# Side-chain swaps at a nanobody interface with a putative pre-16S rRNA nuclease

The starting design is a 113-residue nanobody that rests against a bacterial putative pre-16S rRNA nuclease with all three complementarity-determining regions (CDRs) and part of its framework. All structures and binding outcomes here are computed rather than measured.

Target sequence: MRWLGLDIGQKRIGVAVSDEAEMFAFPLTVIQRTSLGADVKAVLALIAEHGVAGVVVGEPLEMSGKVGAAVLRTRVFTDALRLQYGGELIFVDERFSTVEAERVLLSADTSRARRKQVVDKVAASVILQQHLERKKA

Starting nanobody: DVQLVESGGGLVQPGGSLRLSCAASESLLNVLVVAWYRQGPGEQRELVAVILLTGTTKYADSVKGRFTISRDNAKNMVYLLMSNLRPEDTAVYYCNRNEFSPWGQGTQVTVSS

Backbone model:
Amino acid sequence: MRWLGLDIGQKRIGVAVSDEAEMFAFPLTVIQRTSLGADVKAVLALIAEHGVAGVVVGEPLEMSGKVGAAVLRTRVFTDALRLQYGGELIFVDERFSTVEAERVLLSADTSRARRKQVVDKVAASVILQQHLERKKA
Amino acid sequence: DVQLVESGGGLVQPGGSLRLSCAASESLLNVLVVAWYRQGPGEQRELVAVILLTGTTKYADSVKGRFTISRDNAKNMVYLLMSNLRPEDTAVYYCNRNEFSPWGQGTQVTVSS
Repeated sequence: MRWLGLDIGQKRIGVAVSDEAEMFAFPLTVIQRTSLGADVKAVLALIAEHGVAGVVVGEPLEMSGKVGAAVLRTRVFTDALRLQYGGELIFVDERFSTVEAERVLLSADTSRARRKQVVDKVAASVILQQHLERKKA
Repeated sequence: DVQLVESGGGLVQPGGSLRLSCAASESLLNVLVVAWYRQGPGEQRELVAVILLTGTTKYADSVKGRFTISRDNAKNMVYLLMSNLRPEDTAVYYCNRNEFSPWGQGTQVTVSS
């Protein structure tokens, strides 16, 4: 089945999508956030457009592992999404996703401006890939 | 945006080797992921191999140990070295950033005795 991965931030949502064989999580796009309603609608459009049957959301725990304000803000988004999305929704620990995304982008010798444009969708692909690897185990 | 063009296909005998090429229209340093796909006769297109900008690779189980994906950023090229080819590897091969970006024409690989 095809999965969508989400890295839900305050200003942007990073998006990744898997292949049907659940082999690899591809960085897809970045949504510039405007309002909760519009943002949810944009995610629902991607779910429909790409034939997505499951959604993986990064759980932005603090590096200590504690639930903080970022997790609570993520829950506001996913609760609103669930009003219109009835498929599978999984949370994955995202503490490593930003570190991995930054490692990829630094090795690419990418400008600071370009790194800001793509880091969120790369982080989303790390989040989604963790789910895909866990399913194989 | 970036265009990827496949080449290097051909007719080979079982057990043979072939190297496919994927030429990028701009610097590969701007391309985070390149993947090879294939579509056999009457089949759906399937993901075969992936290479990240870091050099990290992933392979479909059907090709592990036989196929090697590599990238040469200086030449803006990604390669798929196919070894120990089998008739079931017969397909049109495509390179792309993901399955939702525009597809090229592909390159035909035929494995036949």

Numbering is sequential along each chain and follows no antibody scheme. The interface centres on target F24 and F26, where a loop runs into a strand. Binder V33 meets both rings, V50 and L52 cover F24, and A35, L47 and N98 lie against F26.

In CDR3, E99 forms a salt bridge with target R2, while F100 nestles against target R2, V17 and H50. Other binder residues reach the target's helices: the N30 backbone hydrogen-bonds to R114, L53 and T54 touch A108 and V104 respectively, and K58 pairs with E133. Each candidate is built from and compared with the best design so far, called the working design.

## 1. L32F+A35V

With L32F+A35V included, the binder is predicted to fall far below the working design. Binder L32 originally grazes target L105, V118 and V122, and A35 lies against target F26. The candidate cannot be placed reliably on the target. Both swaps add bulk, so crowding is plausible, but neither can be singled out.

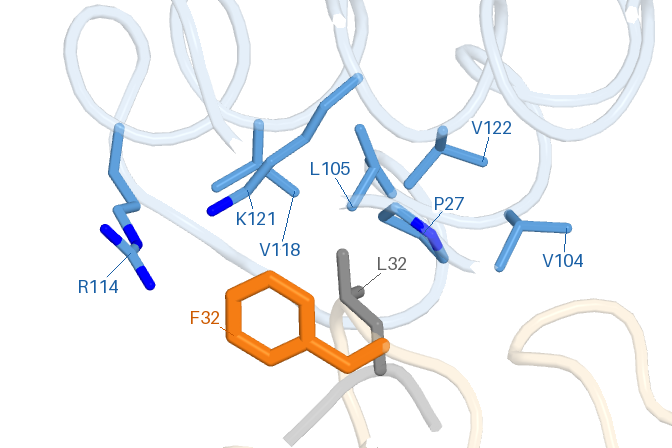
Binder L32F near target L105, V118 and V122, with the old side chain gray, the new one orange and target residues blue. Each close-up shows one of several predicted models, with close polar atoms joined by dashes; the discussion ignores those that don't recur across predictions.

## 2. A35G+V50F

The pair A35G+V50F greatly underperforms the working design in prediction, and no dependable binding arrangement emerges. Glycine removes the methyl group that meets target F26, while phenylalanine puts a large ring where valine fits against target F24. A gap, a clash or both could be responsible.

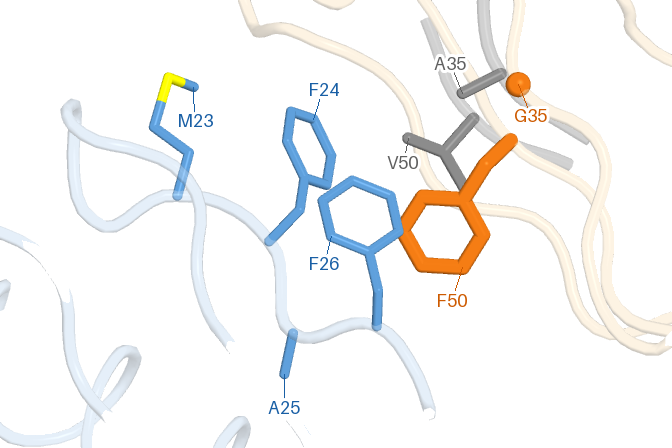
Binder A35G+V50F beside target M23, F24 and F26.

## 3. N30S+K58R

After N30S+K58R, the modelled interface is about as stable as before. Arginine keeps the positive charge and long reach of lysine, preserving the salt bridge to target E133 and the packing against F24 and Q129. Binder S30 only brushes target R114, losing the backbone hydrogen bond without evident net cost. The working design stays unchanged.

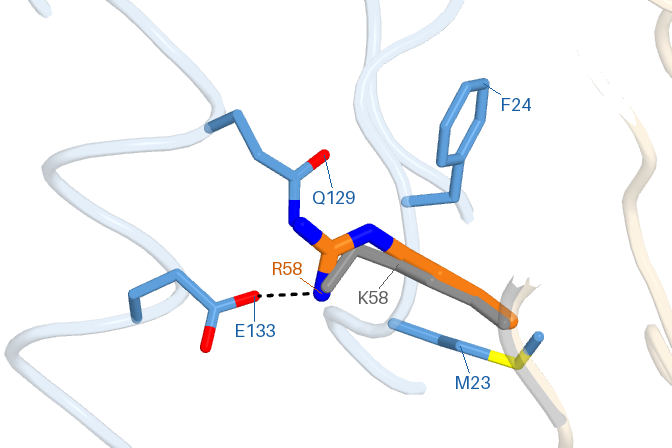
Binder K58R with target F24, Q129 and E133.

## 4. N98W

In the computation, N98W appears to compromise binding severely. The compact CDR3 asparagine sits against target F26, whereas the tryptophan candidate finds no convincing placement. Its fused rings probably need more room than this strand surface allows.

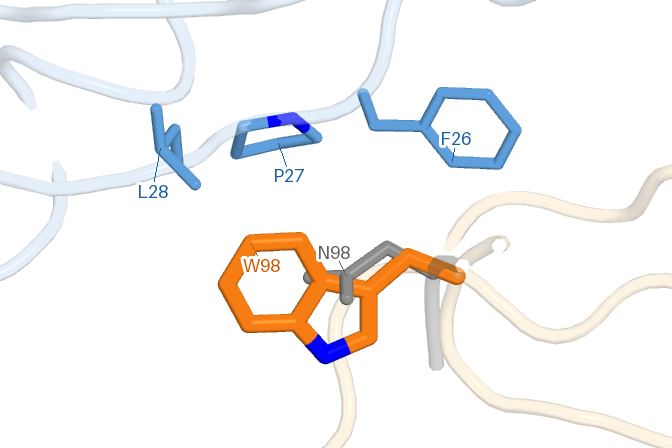
Binder N98W beside target F26, P27 and L28.

## 5. L29R+V31L

Predicted affinity increases following L29R+V31L, and this candidate becomes the working design. Binder L29 skims target A108 and T110, while R29 lightly touches D109, an acidic loop residue that may favor a positive neighbor. Position 31 has no consistent target contact before or after, but binder L32 now packs against target V122. Charge complementarity or a resettling of CDR1 could explain the gain.

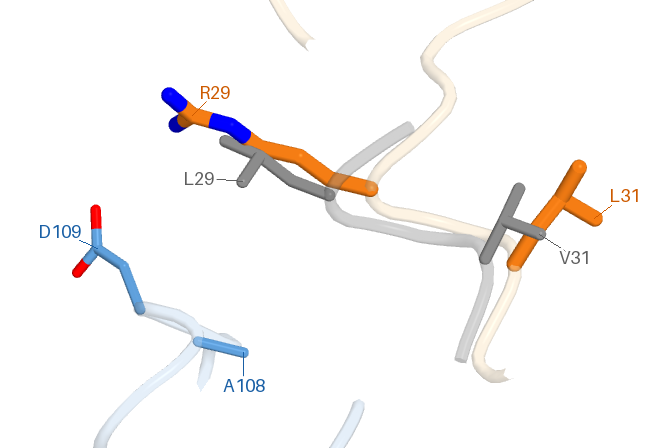
Binder L29R+V31L with target A108 and D109.

## 6. L28I+V33A

The L28I+V33A swaps reduce predicted affinity. Binder position 28 makes no lasting contact with either side chain. V33 spans target F24 and F26, but the shorter alanine reaches only F24, making lost hydrophobic packing the likelier cause.

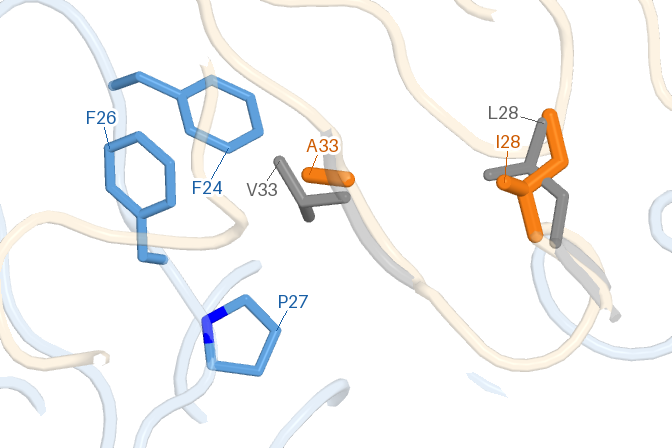
Binder L28I+V33A with target F24, F26 and P27.

## 7. L52I+F100S

A binder carrying L52I+F100S is expected to underperform the working design. Isoleucine retains the contact with target F24. Serine, however, trades the ring's packing against target R2, V17 and H50 for glancing contact with L28 and H50. Binder L32 also loses its packing with target V118 and V122. The missing ring is the more obvious suspect, although this pair does not isolate it.

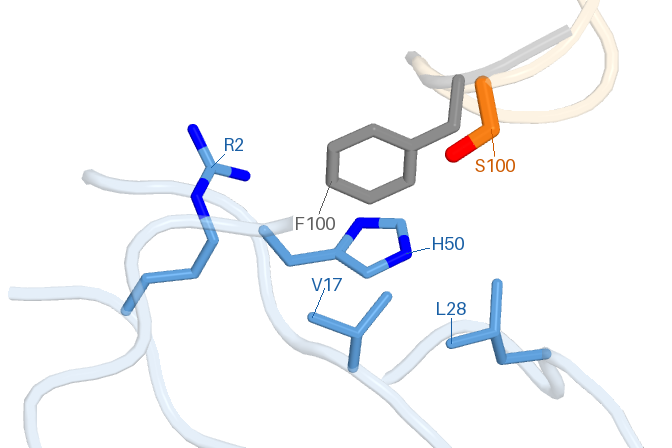
Binder F100S among target R2, V17, L28 and H50.

## 8. N30Q+F100N

The pair N30Q+F100N stands below the working design in predicted binding. Binder Q30 keeps the backbone hydrogen bond to target R114. N100 touches and hydrogen-bonds to target H50 but gives up R2 and V17, suggesting that a polar bond poorly replaces broad nonpolar contact. Binder L32 meanwhile exchanges target P27 and V122 for L105.

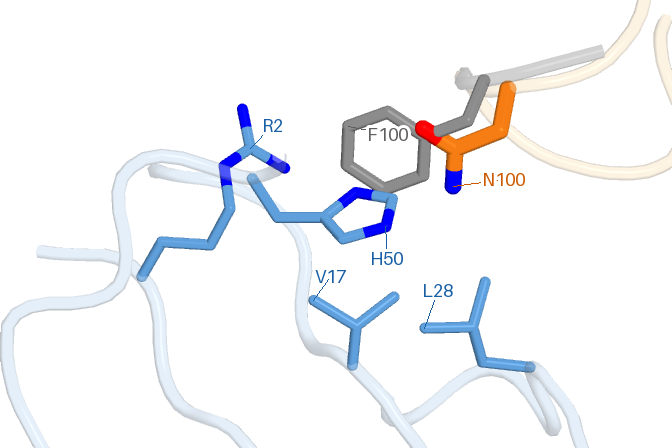
Binder F100N with target R2, V17, L28 and H50.

## 9. Y59M+F100H

After Y59M+F100H, the interface is predicted to be much less stable. Binder position 59 only grazes target M23 in either form. H100 hydrogen-bonds to target H50 and rests against it, but loses R2 and V17, so a smaller, polar ring seems an inadequate substitute for phenylalanine. Binder L32 also loses its hold on target P27, V118 and V122.

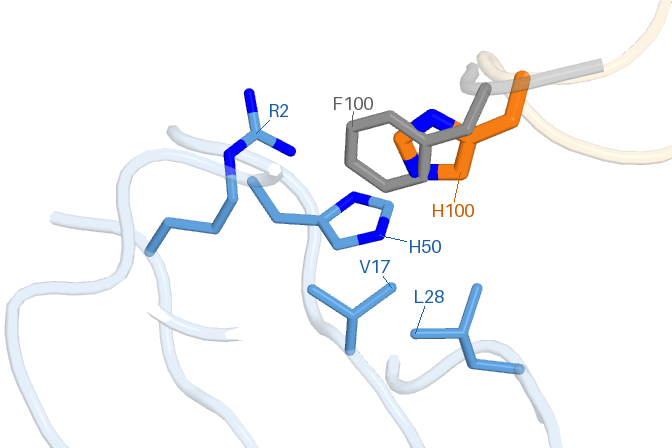
Binder F100H with target R2, V17, L28 and H50.

## 10. F100N

On its own, F100N appears to weaken modelled binding greatly. Asparagine here merely skims target L28 and H50, and binder L32 loses packing against target P27 and V122. This single swap isolates the importance of F100, probably as hydrophobic cover for target V17 and its neighbors. The contacts do not establish why the loss is milder alongside N30Q, although the bond to H50 forms only in that pairing.

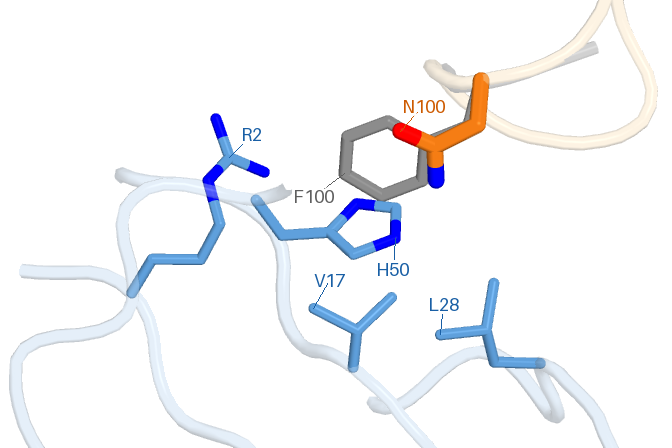
The single binder swap F100N beside target R2, V17, L28 and H50.

## 11. V33I

Predicted affinity is maintained following V33I. The longer branched side chain keeps target F24 and F26 and also reaches P27. Elsewhere, binder F100 gains target L28, binder L32 exchanges target P27 and V118 for L105, and binder N30 loses its bond to target R114. These changes seem to balance, and the working design keeps valine.

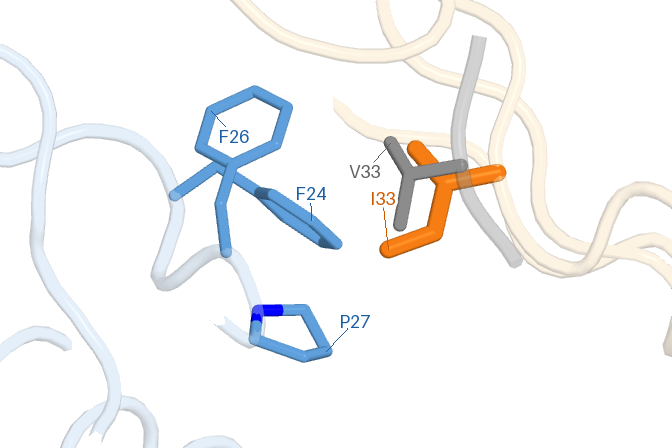
Binder V33I against target F24, F26 and P27.

## 12. N98H

The N98H swap enhances predicted affinity and joins the working design. Histidine retains asparagine's contact with target F26 and extends along the strand to L28. Given the result with tryptophan, this site seems to reward a modest ring while excluding a large one.

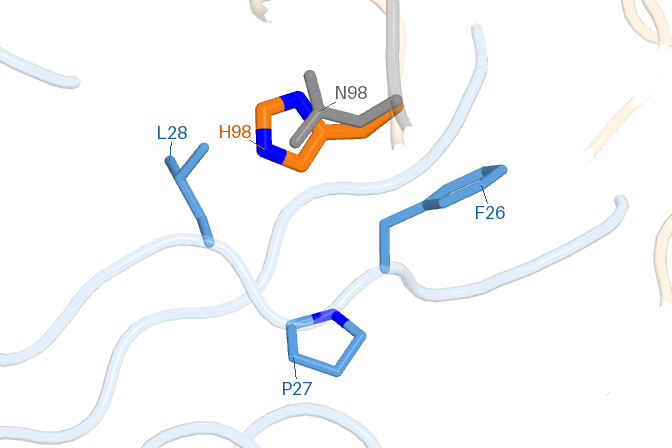
Binder N98H beside target F26, P27 and L28.

## 13. R29K+N30G

With R29K+N30G included, the binder is expected to track the working design closely. In the current model, binder R29 forms a salt bridge with target D109, whereas K29 has no persistent partner. G30 loses the backbone bond to target R114 and only brushes it. The contacts do not explain why these losses are tolerated, and neither swap is kept.

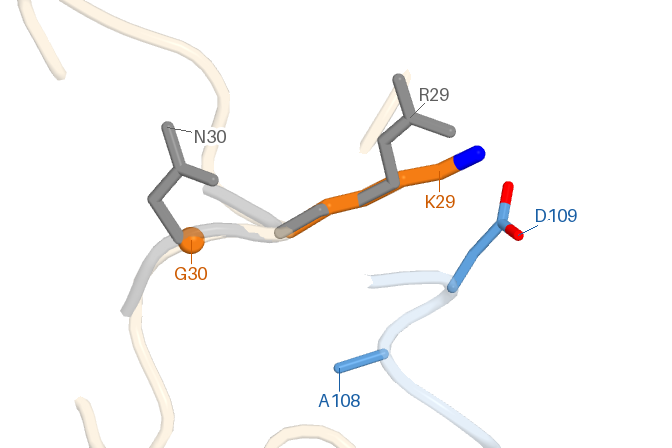
Binder R29K+N30G near target A108 and D109.

## 14. E99R+F100I

The pair E99R+F100I falls far short of the working design in prediction, yielding no trustworthy bound structure. Arginine replaces the acidic partner of target R2 with a like charge, while isoleucine removes the flat ring lying against target R2, V17 and H50. Repulsion and poorer packing may both contribute.

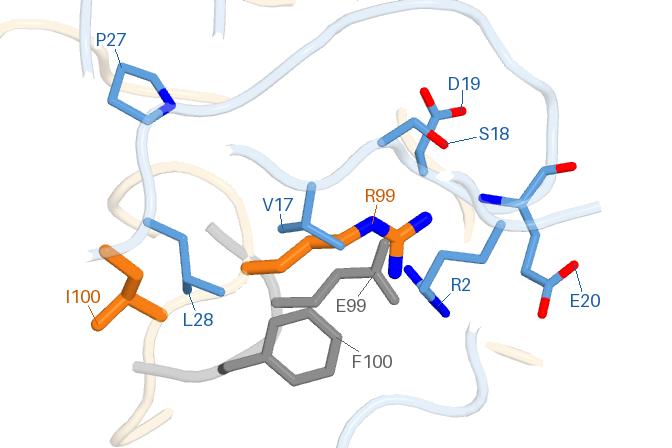
Binder E99R+F100I laid onto the earlier design's pose, with target R2, V17, D19 and L28.

## 15. N30K+Y59L

After N30K+Y59L, the modelled interface is more stable, and both swaps enter the working design. Their own contacts are unchanged: K30 bonds to target R114 through its backbone, and L59 grazes target M23. Binder R29, however, gains hydrogen bonds to the backbone of target A108 and, through its own backbone, to R114. A better-seated CDR1 is a reasonable inference, though neither swap can take sole credit.

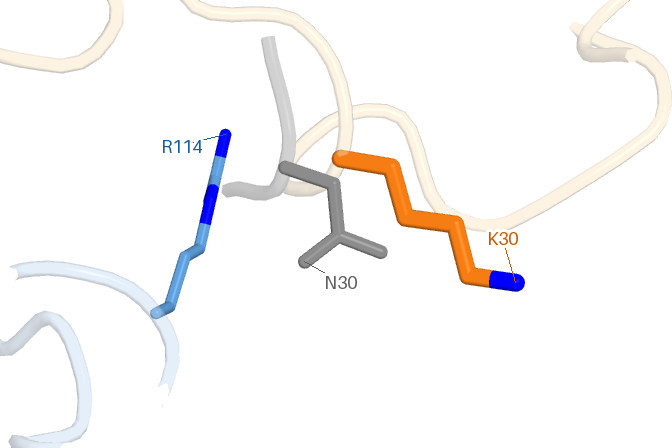
Binder N30K beside target R114.

## 16. R29W+A35L

In the computation, R29W+A35L appears to damage binding heavily, leaving the binder's placement uncertain. Tryptophan replaces the arginine bonded to target A108 and R114, and leucine adds bulk where alanine meets target F26. Every swap tried at binder position 35 accompanies a large loss, which suggests a tight fit, but each comes with a second change.

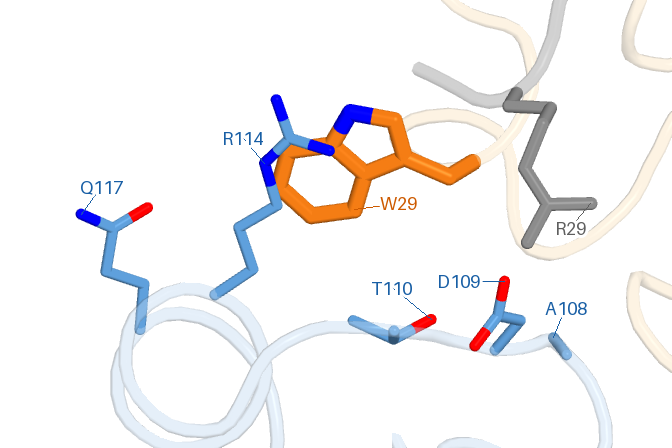
Binder R29W near target A108, D109, T110 and R114.

## 17. K30W+V33I

Predicted affinity decreases sharply following K30W+V33I. Binder I33 keeps valine's contacts with target F24, F26 and P27. W30 leans against target R114 without the backbone bond, binder R29 loses its bonds to target A108 and R114, and binder L32 loses target P27. Since V33I alone is neutral in an earlier background, disruption of CDR1 by tryptophan is the likelier cause.

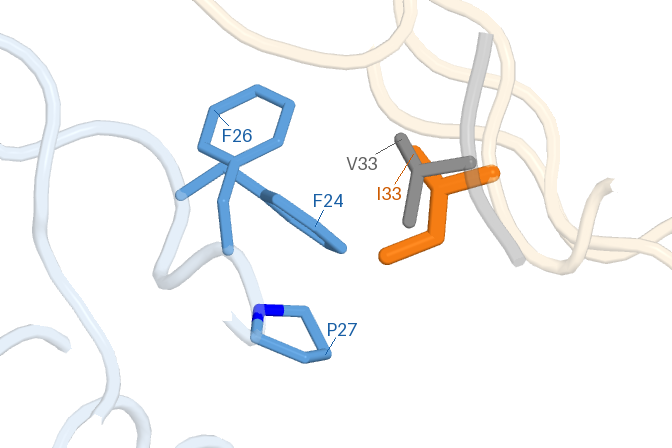
Binder V33I with target F24, F26 and P27.

## 18. L53Y+F100R

The L53Y+F100R swaps greatly reduce predicted affinity, and no reliable complex emerges. Tyrosine adds bulk where leucine meets the target helix at A108, while arginine replaces the hydrophobic ring with a positive charge near target R2. The latter fits the other losses at binder position 100, leaving the effect of L53Y unresolved.

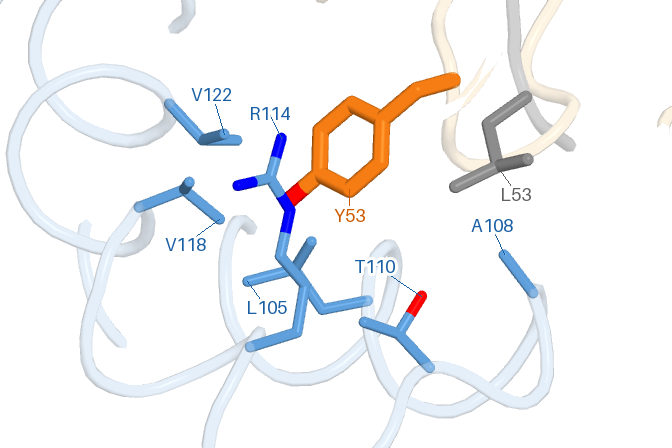
Binder L53Y near target L105, A108, R114 and V118.

## The resulting design and what the target favors

The best design overall is candidate 15, which carries L29R+V31L+N30K+Y59L+N98H. Its interface is modelled with confidence, and it is predicted to bind far better than the starting nanobody.

Final sequence: DVQLVESGGGLVQPGGSLRLSCAASESLRKLLVVAWYRQGPGEQRELVAVILLTGTTKLADSVKGRFTISRDNAKNMVYLLMSNLRPEDTAVYYCNRHEFSPWGQGTQVTVSS

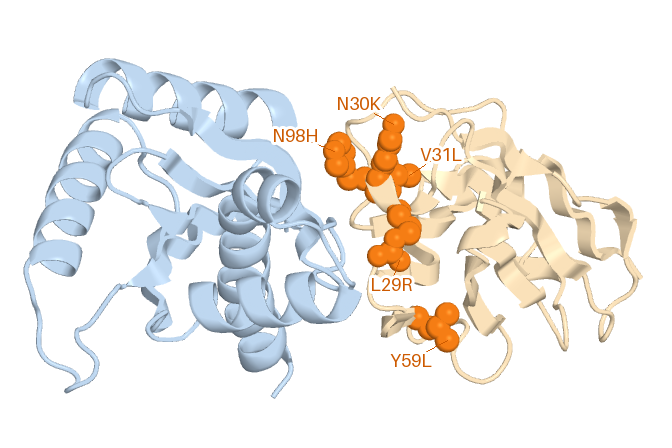
The final complex, with the target pale blue, the binder pale orange and side chains that differ from the start as orange spheres.

The predictions favor a close-fitting hydrophobic surface around target F24 and F26, supplied by binder V33, A35, L47, V50 and L52. Position 33 accepts valine or isoleucine, and position 35 is safest as alanine. In CDR3, histidine at 98 extends the packing to target L28, an acid at 99 complements target R2, and phenylalanine at 100 covers target R2, V17 and H50.

At the edges, the models favor lysine or arginine at 58 opposite target E133, and a CDR1 that hydrogen-bonds to target A108 and R114, as it does with R29 and K30. The clearest changes to avoid are tryptophan at 98 and loss of phenylalanine at 100. Paired swaps also argue, less directly, against shrinking position 33, resizing 35, reversing the charge at 99, or placing bulky aromatic rings at 29, 30, 32 or 50.